# Shaping a nanobody against a Collinsella PIN domain

The target is a PIN domain-containing protein from Collinsella, and the sequence used may be just one domain of it. The site is a mostly helical surface where hydrophobic side chains lie beside charged and polar ones.

Target sequence: MYRLLLDTNVLLDFMVPERPESNAAVEVIRRCANGTDTGCVCAGSLKDAYYVACKYLGEQAARDFVRAFLDALNVIALDEATCRIAASSDEPDFEDAIIRATAENMRANLILTRDERAYERSAVRAITPQRFVDLFC

Starting nanobody: EVQLVESGGGLVQTGGSLRLSCTASGSINIFFFIGWYRQVPGTQYELVAGIIGGVRIIYEDSVKGRFTISRDNAKNTLYLQMNSLKPEDTGMYYCAGEARGNSPASWGQGTQVTVSS

Predicted starting complex, target first:
Amino acid sequence: MYRLLLDTNVLLDFMVPERPESNAAVEVIRRCANGTDTGCVCAGSLKDAYYVACKYLGEQAARDFVRAFLDALNVIALDEATCRIAASSDEPDFEDAIIRATAENMRANLILTRDERAYERSAVRAITPQRFVDLFC
Amino acid sequence: EVQLVESGGGLVQTGGSLRLSCTASGSINIFFFIGWYRQVPGTQYELVAGIIGGVRIIYEDSVKGRFTISRDNAKNTLYLQMNSLKPEDTGMYYCAGEARGNSPASWGQGTQVTVSS
């Protein structure tokens, strides 16, 4: 059992079958839903996935996916303390700094992302959904 | 505990069609994942098609374009429409559902599908 922080792209990969990592994202989220792993997502990532999904799939479909994510994943609120940690971070991208701070604060085992290098400065290891499935499924 | 019961299997010729049904004894909405597996005796179960979170549909590559999964929430029933059947589709077909949390998966008893040349 792993404590996983999923970035926005993992949510988008679940939503869009044509994306290369889509099947791996489905397996990860299915494992989170059935309790094999603990899956978490930042509230900001959920909001961003909704915004993108509205443009791509329409609002009703985007809303339905959000409901599915709420059924499978724990949503981590963004608070002032996390924002202050992120603002003082050596991370060049503020959104990545928020993800890093969140992962470290919740003591995640892994960040799941398509871009492992985005979190190379993090104390929490980042791997792709496909590598997670290959190594642990 | 929600029970799953499959029906609709049988013997058909290559190119034929079958529609499988899986009826739940309670609300089918408790299942985050619900789908169809198949097994030829002596092999591992193979996921054929599934519905995840009520929104994401997946198919095994060899059945894409030929099989259609759907569900009717009012009847608490999952369907698998199988068209253009091939001998390699022969096997025991199981309906399976995974509820949220650490509950074991629910499995039906299976229904035999046999596709003759």

Every structure and outcome here is computed rather than measured. Residues are numbered sequentially along each chain, not by an antibody scheme. Each step mutates the incumbent, the best nanobody so far, and all mutations are in the binder.

## CDR1 and CDR2 on the helical face

Step 1 is I52→Y, in CDR2, where the isoleucine rests against target F14 and V26. The variant's predicted affinity is higher than the starting design's, and it becomes the incumbent. Y52 keeps those contacts and reaches target R30, while binder F32 trades target D71 for F14 and R30. The larger ring probably fills the space between these side chains better.

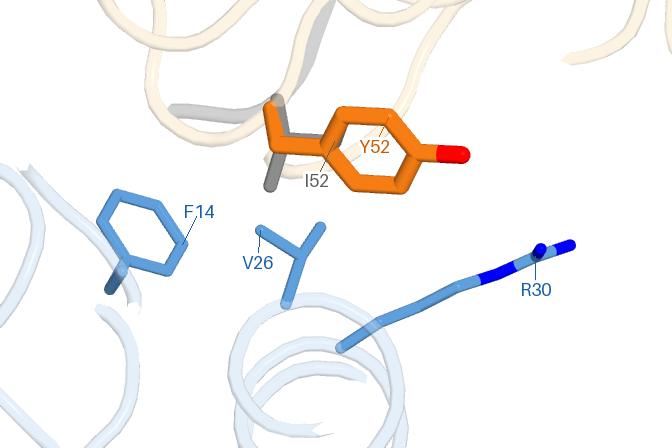
I52→Y with target F14, V26 and R30, showing the old side chain in gray, the new in orange and the target in blue. Throughout, dashed lines are the polar contacts of just the one model drawn; the text follows the consensus of the predictions, so the two can differ.

Step 2 is F32→Y + F33→S + G53→S + A99→V. In CDR1, F32 nestles among target F14, I29, R30, A33, A68 and A72, and F33 leans on R30. Binder G53 grazes target A68, and A99 grazes A33 and N34. With these mutations, predicted binding is much poorer, so the incumbent stays. No reliable pose emerges, leaving the cause open, though losing a ring and crowding two small positions could both contribute.

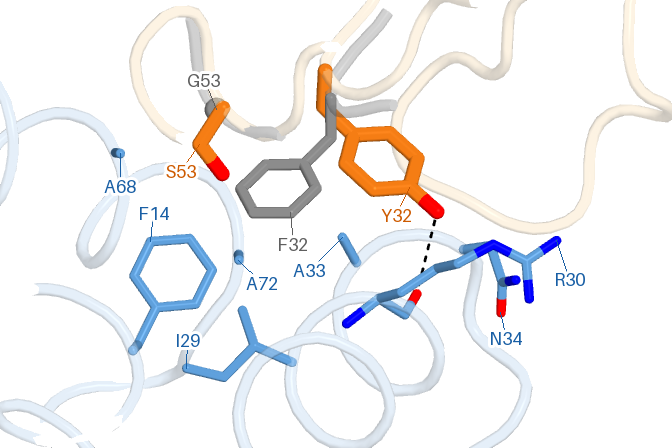
F32→Y and G53→S with target F14, I29, R30, A33, A68 and A72.

Step 3 is F33→N + I58→V + A99→G + R100→F. Besides the F33 and A99 contacts above, I58 lies on target N23 and V26, and CDR3's R100 hydrogen-bonds to the backbone of target D71. Here, modelled binding gets far worse, and the set is dropped. The complex is again too uncertain to read. Both this set and the previous one put a small polar residue at binder position 33, but neither isolates it.

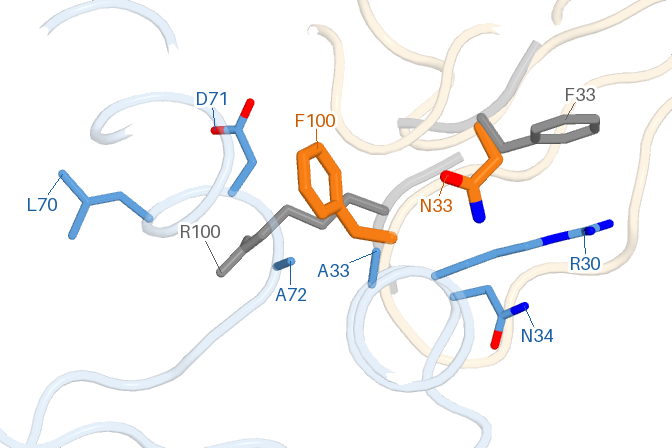
R100→F and F33→N laid onto the earlier pose, near target R30 and D71.

Step 4 is F33→V + R56→K. F33 covers target R30, while CDR2's R56 contacts target F14, P17 and V26 and hydrogen-bonds to S22, N23 and the F14 backbone. The change seems to hurt predicted binding and is discarded. K56 loses P17 and N23. V33 still touches R30, but binder Y37, in the framework, loses its hydrogen bond to that arginine, and binder F32 loses F14 and R30. Either smaller side chain may loosen the fit.

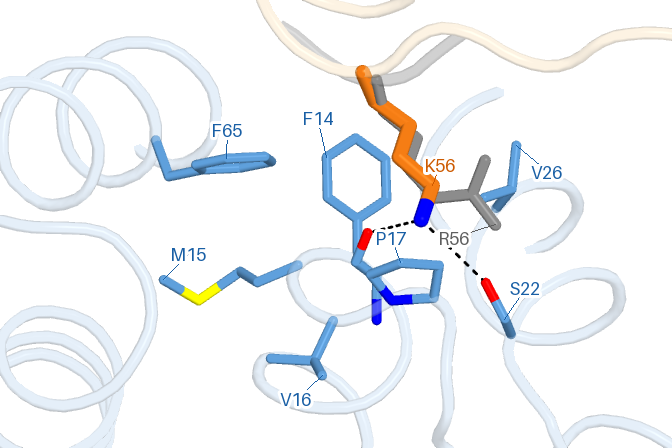
R56→K with target F14, P17, S22 and V26.

## The CDR3 rim and neighbouring loops

Step 5 is Y52→I + I57→T + R100→K + N102→S. Y52 spans target F14, V26 and R30, R100 bonds to target D71, N102 brushes target N34, and I57 has no stable partner. Predicted affinity is lower than the incumbent's, so nothing is kept. K100 trades the backbone hydrogen bond for a salt bridge with D71, but I52 no longer reaches R30, and binder F32 returns to its starting contacts. Undoing step 1 plausibly outweighs any benefit from the new charge pair.

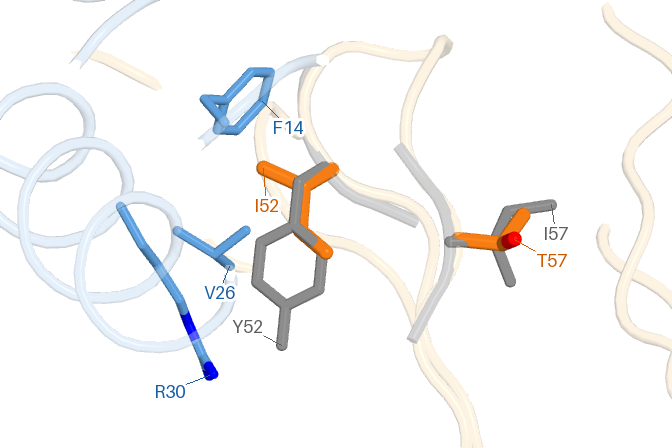
Y52→I and I57→T with target F14, V26 and R30.

Step 6 is N102→K, replacing the asparagine that skims target N34. If it is made, binding is predicted to be comparable, and the incumbent stands. K102 lies against target G35, a peripheral loop contact that apparently adds little.

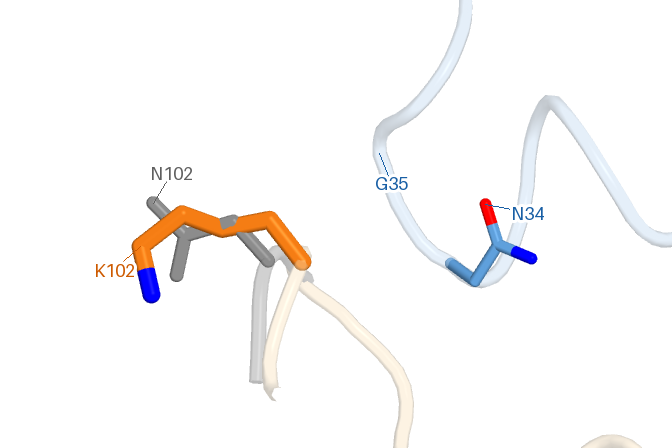
N102→K with target N34 and G35.

## The pocket around CDR1

Step 7 is N29→S + I30→V + F32→W + I58→M. Binder N29 and I30 make no lasting contact, F32 occupies the pocket between target I29 and A72, and I58 covers target N23 and V26. This time, computed binding gets better, and all four mutations enter the incumbent. W32 adds contact with target D71 and a hydrogen bond to the A68 backbone. M58 keeps its predecessor's partners, and binder E98 settles against target N34. Tryptophan's broad ring and NH donor offer a likely explanation, although the step cannot apportion credit.

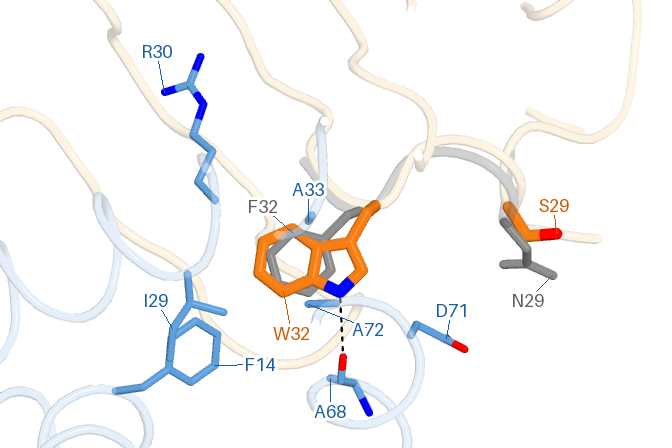
F32→W and N29→S with target F14, I29, R30, A33, A68, D71 and A72.

Step 8 is R56→L + R100→W. R56 bridges target F14, P17, S22 and V26, and R100 rests on target D71. The change appears to hurt predicted binding badly and is rejected. The nanobody shifts, bringing L56 onto target F14, I29, A68 and F69, and W100 onto M15, V16 and L57. Binder Y52 loses target R30, and M58 loses N23. Replacing both arginines with hydrophobic residues may remove polar interactions that set the orientation.

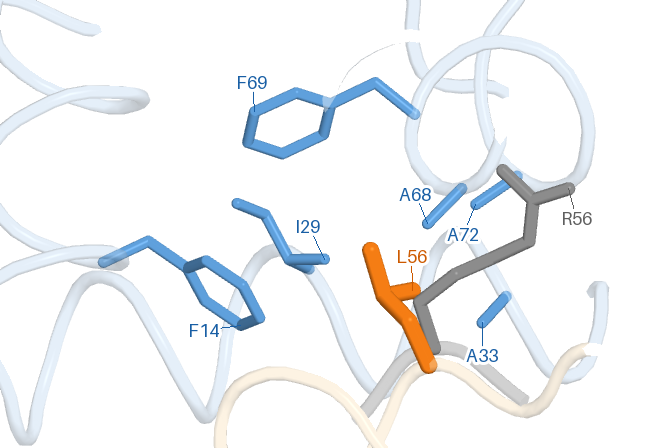
R56→L with the old binder laid onto the new pose, beside target F14, I29, A68 and F69.

Step 9 is F33→Y + Y52→T + V55→I + A99→L. F33 and Y52 both touch target R30, V55 sits on target D64 and F65, and A99 is just within reach of A33 and N34. The variant's predicted affinity is far lower, and the incumbent remains. Y33, I55 and L99 keep the same partners, but T52 falls short of R30. Binder W32 loses target D71, and E98 no longer presses against N34. Shrinking position 52 is a reasonable suspect, though the added bulk elsewhere may contribute.

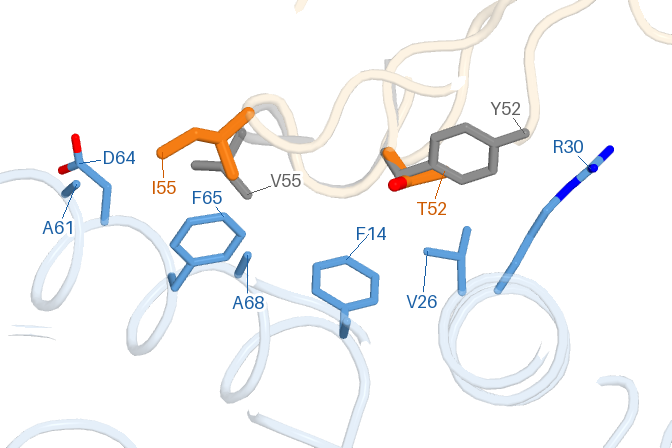
V55→I and Y52→T with target F14, V26, R30, D64 and F65.

## Polar contacts from CDR3 and CDR2

Step 10 is S103→P + P104→D, in CDR3. S103 only brushes target N34, and P104 has no consistent contact. If both are made, binding is predicted to be better, and the variant takes over as incumbent. P103 packs against N34, and binder N102 gains a backbone-to-backbone hydrogen bond with it, while D104 finds no steady partner. Moving the proline may hold the loop in a shape that suits the target.

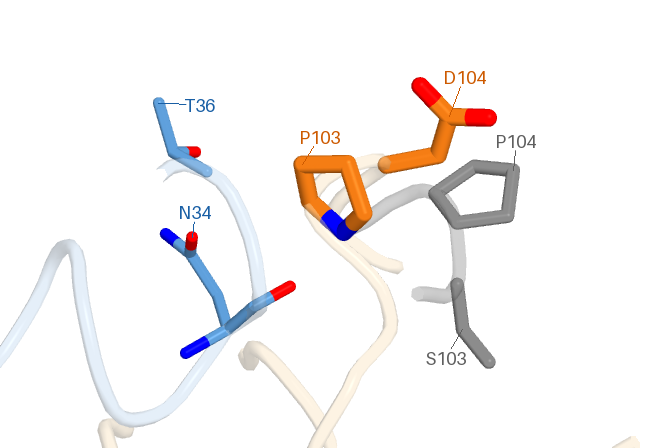
S103→P and P104→D with the old binder laid onto the new pose, near target N34 and T36.

Step 11 is R56→N, at the arginine that reaches target F14, P17, S22 and V26. With this mutation, modelled binding gets worse, so R56 stays. N56 preserves the F14 interactions, and binder V55 also meets F14, but the contacts from position 56 to P17, S22 and V26 disappear. Arginine's length and multiple hydrogen-bond donors probably matter, which also fits the lysine and leucine variants.

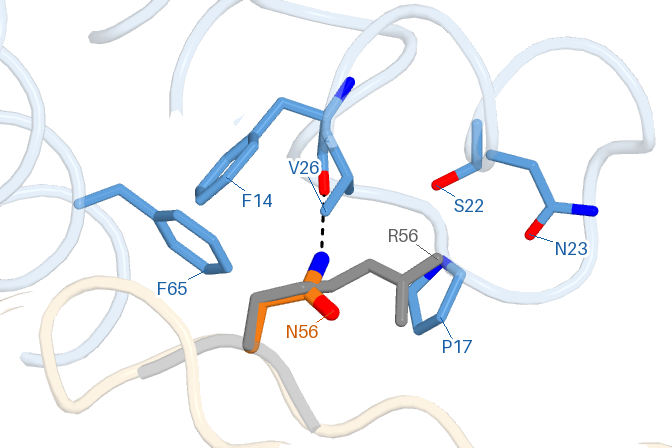
R56→N with target F14, P17, S22 and V26.

Step 12 is E98→K + R100→Y. E98 forms a salt bridge with target R30 and a hydrogen bond with N34, and R100 lies on target D71. The change seems to hurt predicted binding severely and is set aside. No trustworthy pose results. A lysine facing R30 would turn attraction into repulsion, though removing the positive charge near D71 could also matter.

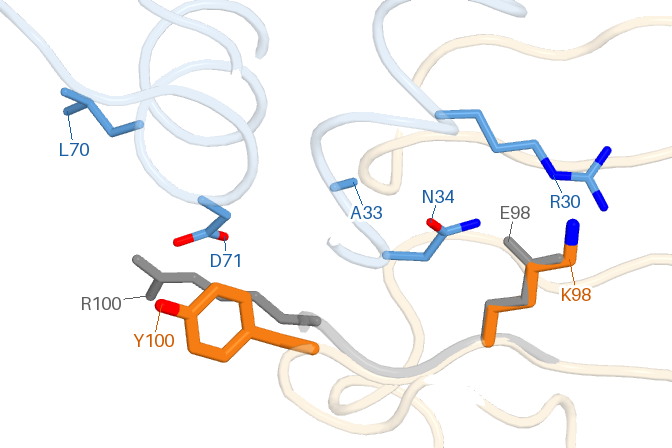
R100→Y and E98→K laid onto the earlier pose, near target R30, N34 and D71.

## The aromatic positions

Step 13 is W32→F + Y52→F + M58→V + D104→P. W32 bonds to the target A68 backbone, Y52 covers target F14, V26 and R30, M58 meets N23 and V26, and D104 has no regular partner. Predicted affinity is lower than the incumbent's, and the set is dropped. F52 keeps the tyrosine's contacts, but F32 loses the hydrogen bond and D71, and V58 loses N23. Those losses may explain the decline, though the restored proline could also alter CDR3.

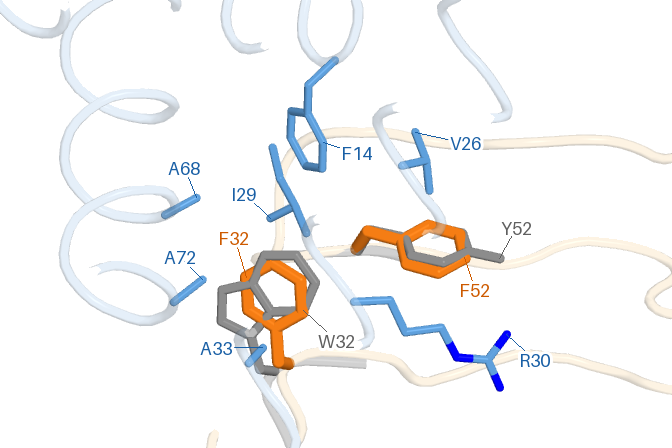
W32→F and Y52→F with target F14, V26, I29, R30, A33, A68 and A72.

Step 14 is W32→Y + P103→D. W32 fills its pocket from target F14 and R30 across to D71, and P103 rests on target N34. If these are made, binding is expected to be poorer, so the incumbent holds. Y32 keeps the A68 hydrogen bond but loses F14 and R30, and binder Y37 also lets go of R30. D103 stays against N34 and bonds to its backbone. A donor at position 32 may be insufficient without tryptophan's breadth, although the proline's removal could share responsibility.

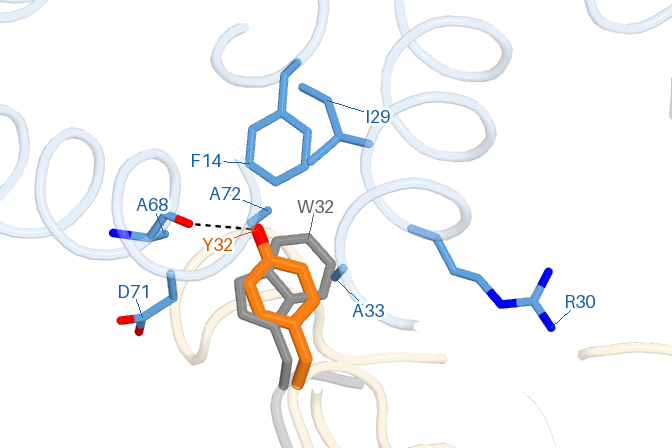
W32→Y with target F14, I29, R30, A33, A68, D71 and A72.

Step 15 is F33→L + Y52→I, replacing two rings that contact target R30. Here, computed binding gets worse, and neither mutation is kept. L33 still touches R30, but I52 does not. Binder Y37 loses its bond to R30, W32 loses target D71, and R56 loses V26. The rings probably help seat their neighbours as well as covering the arginine.

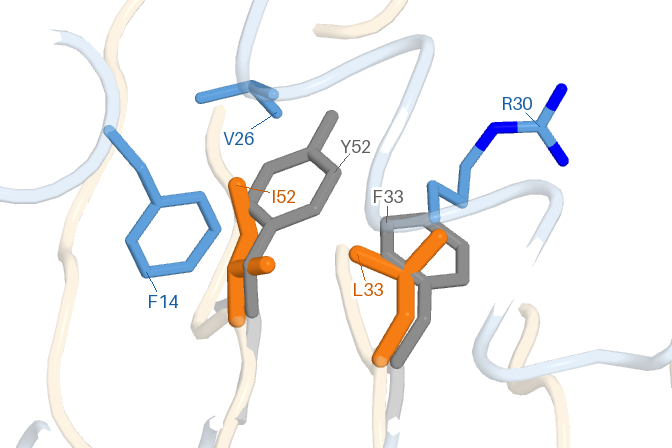
Y52→I and F33→L with target F14, V26 and R30.

## What this target wants

The best design comes from step 10 and carries N29→S + I30→V + F32→W + Y52 in place of the original isoleucine, along with I58→M + S103→P + P104→D. It is predicted to bind far better than the starting nanobody, with a confidently modelled interface.

Final nanobody: EVQLVESGGGLVQTGGSLRLSCTASGSISVFWFIGWYRQVPGTQYELVAGIYGGVRIMYEDSVKGRFTISRDNAKNTLYLQMNSLKPEDTGMYYCAGEARGNPDASWGQGTQVTVSS

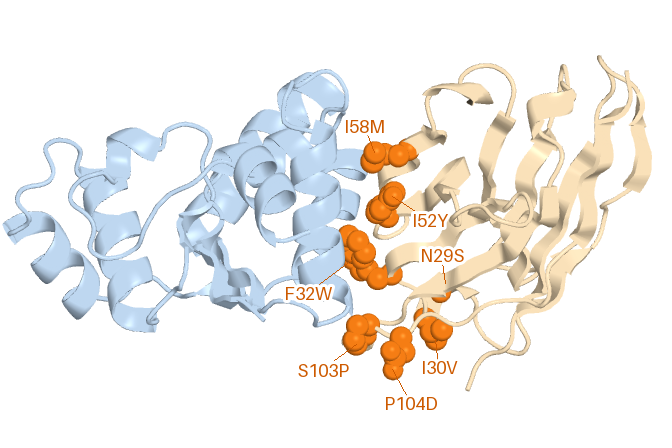
The whole final complex, with the target in pale blue, the binder in pale orange and side chains that differ from the start as orange spheres.

The predictions favor surrounding target R30 with aromatic side chains at binder positions 32, 33 and 52, a hydrogen bond from Y37 and a salt bridge from E98. Tryptophan suits position 32, combining broad packing with a bond to the target A68 backbone. Position 56 favors arginine, long enough to link target F14, P17, S22 and V26. Binder V55 and M58 cover the flanks, while CDR3 does best with R100 against target D71, P103 against N34 and backbone bonds to A33 and N34.

The same predictions argue against shortening position 56, losing the ring at 33 or 52, reversing the charge at 98, or putting an aromatic residue at 100. The preferences at binder positions 52 and 56 are the firmest, because single mutations support them, while the rest are inferred from contacts and combined changes.